Interviewer: A tryptophan lies on a strand of this site, with a phenylalanine on the loop just beyond it. They belong to a DUF6984 domain-containing protein from Stenotrophomonas, and the binder is a helical minibinder of 64 residues.

The target sequence is: MSDESRLHDHECRRFLDPEEKGLVTVLIDKAGQLNLPTGWLDRVQVIPLDDGGMGSLRFLPLMKRERRMGRQAAEVCFVDDDGVGVIVTLNLDEDDFPFELDVWKTNFQPLVHGLKVP

The starting binder is: QKELREKEEKFIDRQLRKARERLLKNLSEEEADEIVDALQEAFENGTMSAEEVLFIIKIIMKAQ

How do the two meet?

Designer: The binder's first and third helices lie against target W104 and F108, and the first also reaches an acidic patch that includes target E100 and D102. All structures and outcomes here are computed rather than measured, with each effect on binding judged from a model's prediction of the interface. Each variant is compared with the template, meaning the best design so far.

Interviewer: What does A50->G do in the binder's third helix?

Designer: Predicted binding is weaker. The alanine's methyl group rests on target F108, and glycine makes no lasting contact. Binder K58 picks up target W104, but the lost methyl, and perhaps a less stable helix, seem to matter more.

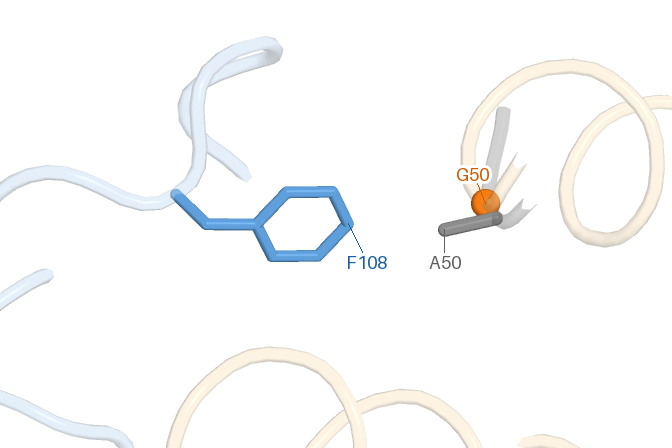
A50->G beside target F108, with the old side chain gray, the new one orange and target residues blue. In every panel, a dashed line is a polar contact in that particular model; the text follows the consensus of the predictions, so the two can differ.

Interviewer: And F11->M, in the first helix?

Designer: Predicted affinity decreases. The phenylalanine sits among target D51, M54, V103, W104 and F108. Methionine keeps M54, W104 and F108 but lets go of the others, and binder L4 and R14 lose contacts too. A flexible chain probably fills this space less well than a flat ring.

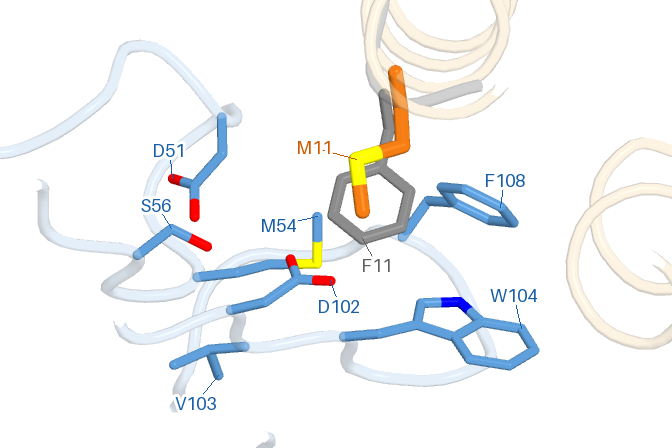
F11->M with target D51, M54, V103, W104 and F108.

Interviewer: How does R14->K fare?

Designer: It is less likely to bind, by the model. Lysine preserves the salt bridges to target E100 and D102, but not arginine's hydrogen bond to target S56 or its packing against L49. Charge alone appears insufficient without the broad guanidinium group.

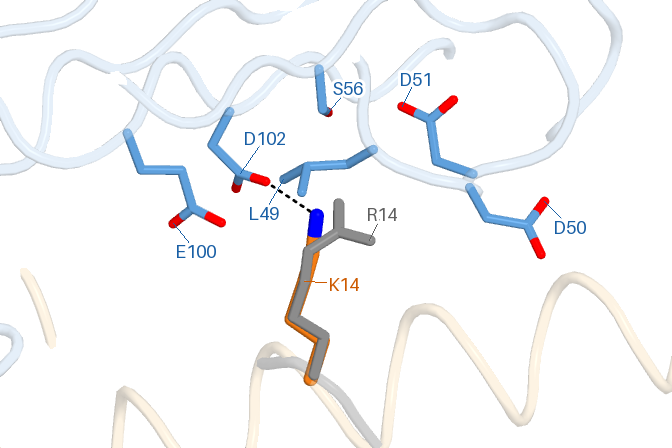
R14->K with target L49, S56, E100 and D102.

Interviewer: What about K7->W together with R22->E?

Designer: The pair is computed to be unfavorable. Tryptophan extends the lysine's contact with target G52 to D50 and D51. Position 22 only grazes the target with either side chain, and binder K62 loses its salt bridge to target E75. Neither replacement can be blamed separately.

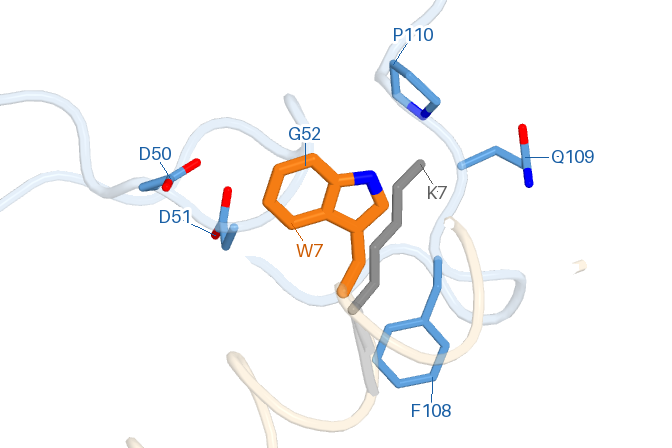
K7->W with target D50, D51 and G52.

Interviewer: What happens with A50->Y?

Designer: Predicted binding is far weaker. The model no longer settles on a reliable placement, so there are no new contacts to read. Tyrosine is plausibly too large for the space where alanine meets target F108.

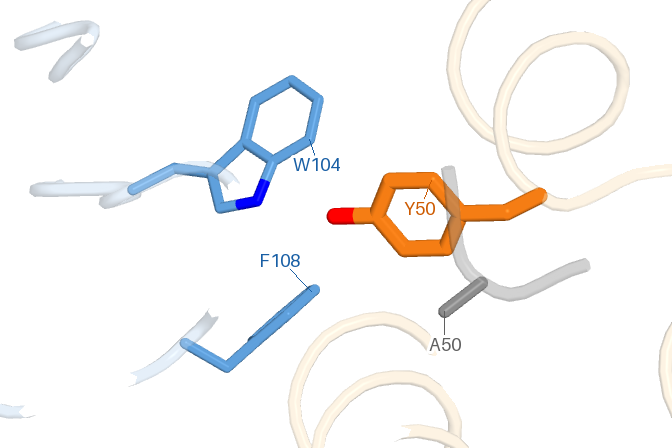
A50->Y with target W104 and F108.

Interviewer: And K18->S?

Designer: Predicted affinity is about unchanged. The lysine lies against target M69 and E100 and forms salt bridges with E100 and D102, while serine hardly reaches the surface. Binder E21 gains target M69, and binder K58 trades target E75 for W104. Those shifts may compensate, or the lysine's bridges may contribute little.

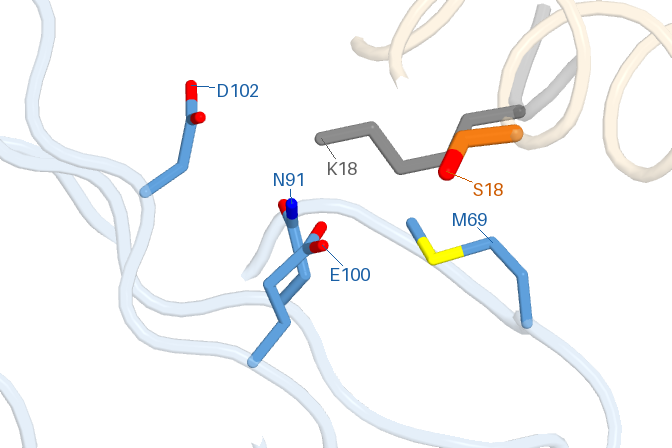
K18->S with target M69, E100 and D102.

Interviewer: What comes of A50->E?

Designer: It is a poorer predicted binder. Glutamate touches target F108 just as alanine does, so the contacts don't explain it. A larger, charged group may sit badly against that ring.

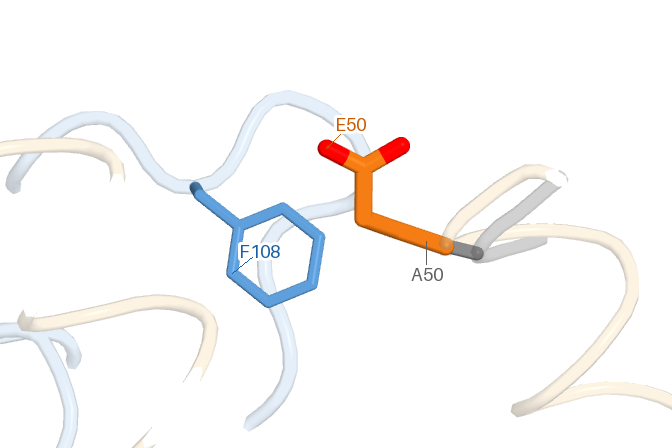
A50->E beside target F108.

Interviewer: What does K58->L do in the third helix?

Designer: Predicted affinity increases greatly, and this variant becomes the template. The lysine makes a salt bridge with target E75 and a hydrogen bond to T89. Leucine gives up both and nestles against target I87 and W104, while binder E21 and M61 gain target M69 and Q72, respectively. Covering that nonpolar patch seems worth more than the polar bonds.

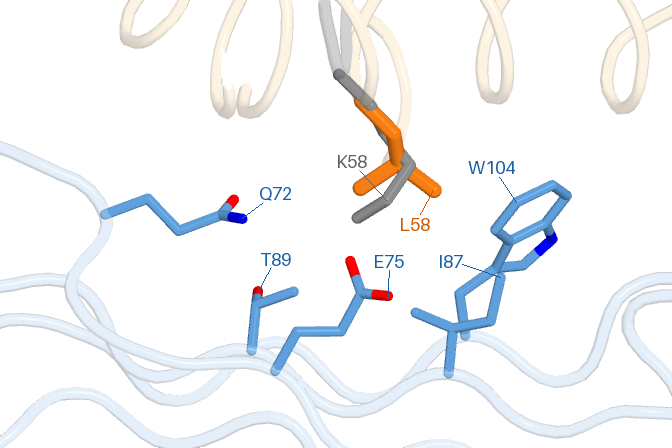
K58->L with target E75, I87, T89 and W104.

Interviewer: How about E21->D with Q40->K?

Designer: Together they are computed to be favorable, and both enter the template. In the first helix, aspartate keeps glutamate's salt bridge to target R68 and contact with M69, adding packing on R68 and a hydrogen bond to the M69 backbone. Binder R22 now bonds to the backbone of target G70, and binder K18 reaches target F99. Position 40, in the second helix, has no persistent target contact either way. The shorter acid is the likelier cause, but no variant separates the two.

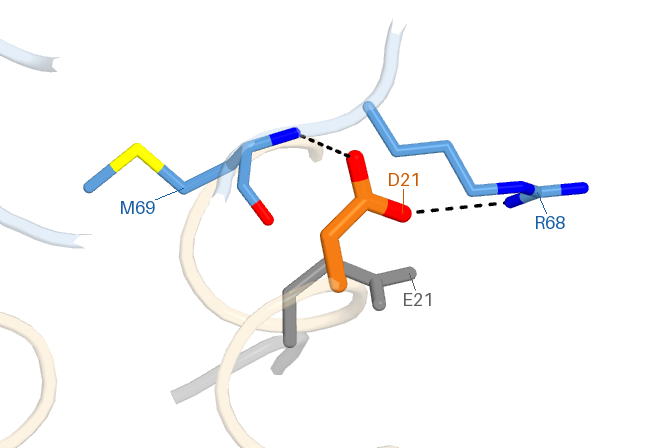
E21->D with target R68 and M69.

Interviewer: What is the effect of F11->H?

Designer: The variant is much less likely to bind, by the model. Histidine holds on to target M54 and F108 but loses D51, V103 and W104, and binder R14 and K18 shed contacts as well. Its smaller, more polar ring appears a poor match for this largely hydrophobic hollow.

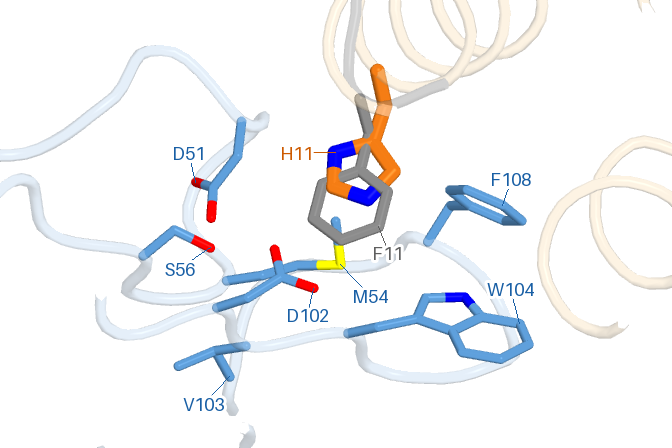
F11->H with target D51, M54, V103, W104 and F108.

Interviewer: And K62->R, near the end of the third helix?

Designer: Predicted binding stays about level, so the template keeps lysine. Arginine retains the salt bridge to target E75 and drops the contact with Q72. Either positive side chain seems to serve.

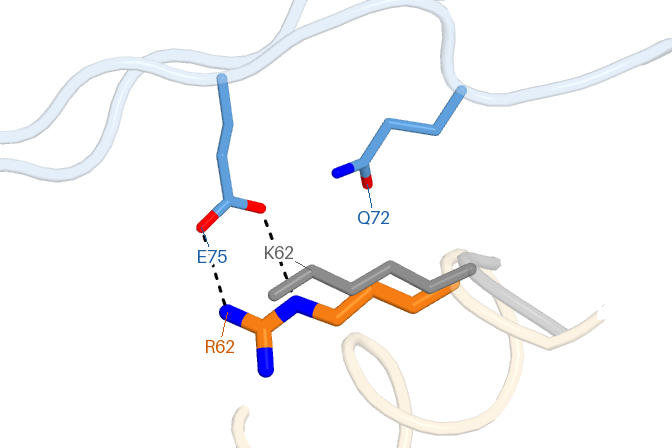
K62->R with target Q72 and E75.

Interviewer: What about L54->M on the binder?

Designer: This is a better predicted binder, and it becomes the template. Both side chains lie against target W104 and F108, and a few contacts elsewhere disappear, so the contacts offer no clear reason. Unbranched methionine may mold itself to the rings more easily.

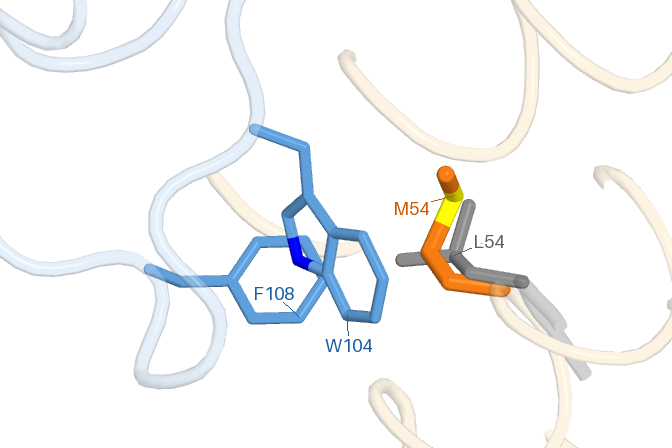
Binder L54->M with target W104 and F108.

Interviewer: How does A50->I turn out?

Designer: Predicted affinity decreases. Isoleucine still meets target F108, and binder K7 gains contacts there, but binder F11 comes away from target D51, M54 and V103. The extra bulk may shift the binder enough to unseat that phenylalanine.

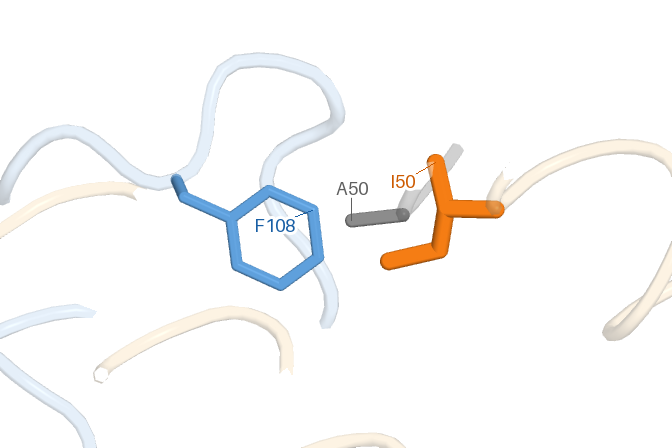
A50->I beside target F108.

Interviewer: What of D21->L combined with F55->R?

Designer: The combination is computed to be unfavorable. Leucine still touches target M69 but loses the backbone hydrogen bond and the salt bridge to R68, and binder R22 releases target G70. At position 55, arginine lies on target W104 as phenylalanine does. The lost polar bonds could account for the result, though either replacement may contribute.

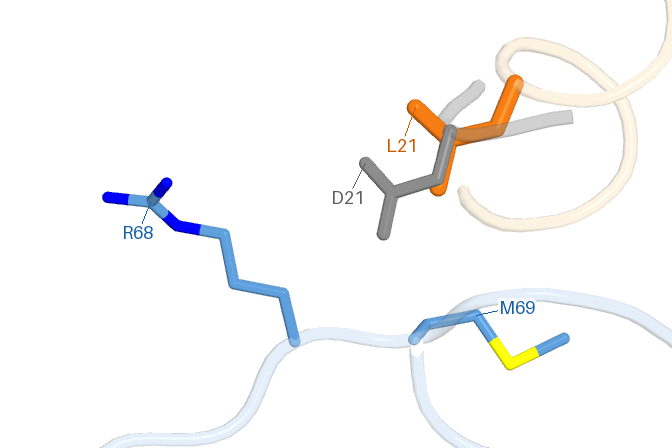
D21->L with target R68 and M69.

Interviewer: What does L58->K do in the current template?

Designer: It makes predicted binding weaker. Lysine regains the hydrogen bond to target T89 and touches W104, but it leaves I87 and makes no salt bridge to E75. Binder F55 also loses target W104. This supports the inference that position 58 suits a nonpolar side chain.

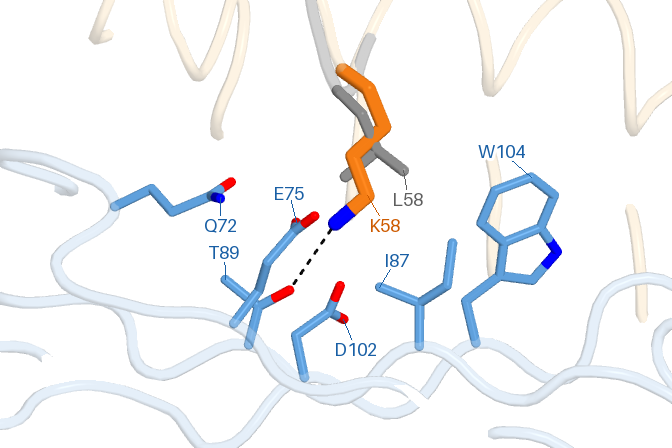
L58->K with target E75, I87, T89 and W104.

Interviewer: And R22->H?

Designer: The model sees little difference, and arginine stays. It bonds to the backbone of target G70 and leans on R71, whereas histidine merely brushes G70. These contacts at the rim appear dispensable.

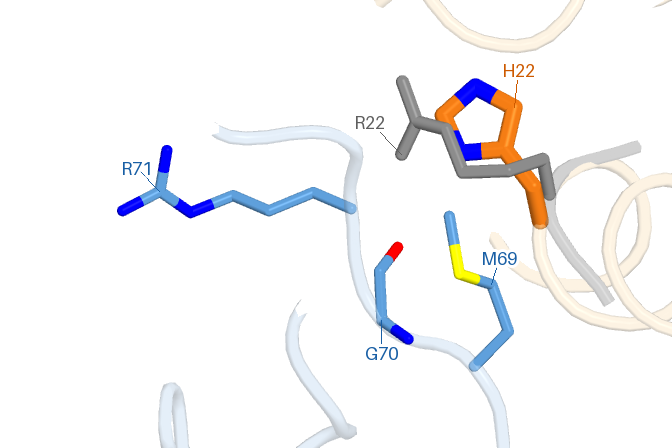
R22->H with target G70 and R71.

Interviewer: What does L4->Q do near the start of the first helix?

Designer: Predicted affinity holds roughly steady, so leucine remains. Glutamine exchanges leucine's contact with target F108 for hydrogen bonds to target Q109 and the N107 backbone, apparently an even trade.

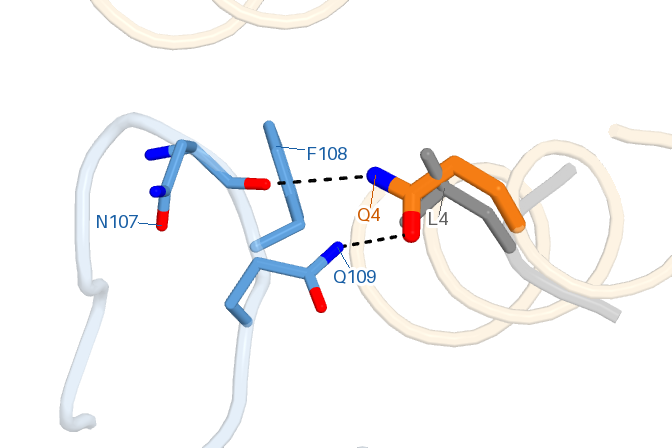
L4->Q with target N107, F108 and Q109.

Interviewer: Which design is best overall?

Designer: The one carrying K58->L, E21->D, Q40->K and L54->M. Its predicted binding is far stronger than the starting binder's, and the model is confident of its interface.

Its sequence is: QKELREKEEKFIDRQLRKARDRLLKNLSEEEADEIVDALKEAFENGTMSAEEVMFIILIIMKAQ

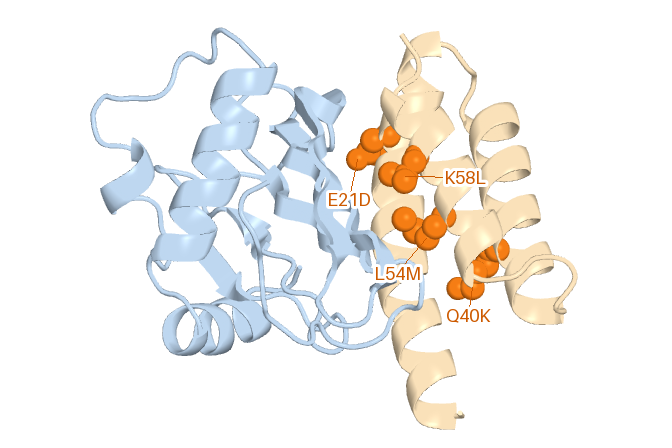
The final complex, with the target pale blue, the binder pale orange and side chains that differ from the start as orange spheres.

Interviewer: So what does this target want from a binder?

Designer: The predictions favor close nonpolar packing around target W104 and F108. On the binder, that means phenylalanine at 11, leucine at 58 to reach target I87, methionine rather than leucine at 54, and alanine at 50, where both smaller and larger replacements fare worse.

Beside that core, they favor arginine at binder position 14, which engages target L49 and S56 as well as the acidic E100 and D102. Aspartate at binder position 21 appears to suit target R68 and the M69 backbone, though that evidence comes from paired replacements. Binder positions 4, 18, 22 and 62 each tolerate an alternative.

The predictions argue against bulk at 50, a smaller polar ring or flexible chain at 11, and lysine at 14 or 58. A salt bridge is no guarantee of value here, since the largest predicted gain comes from exchanging one for hydrophobic contact.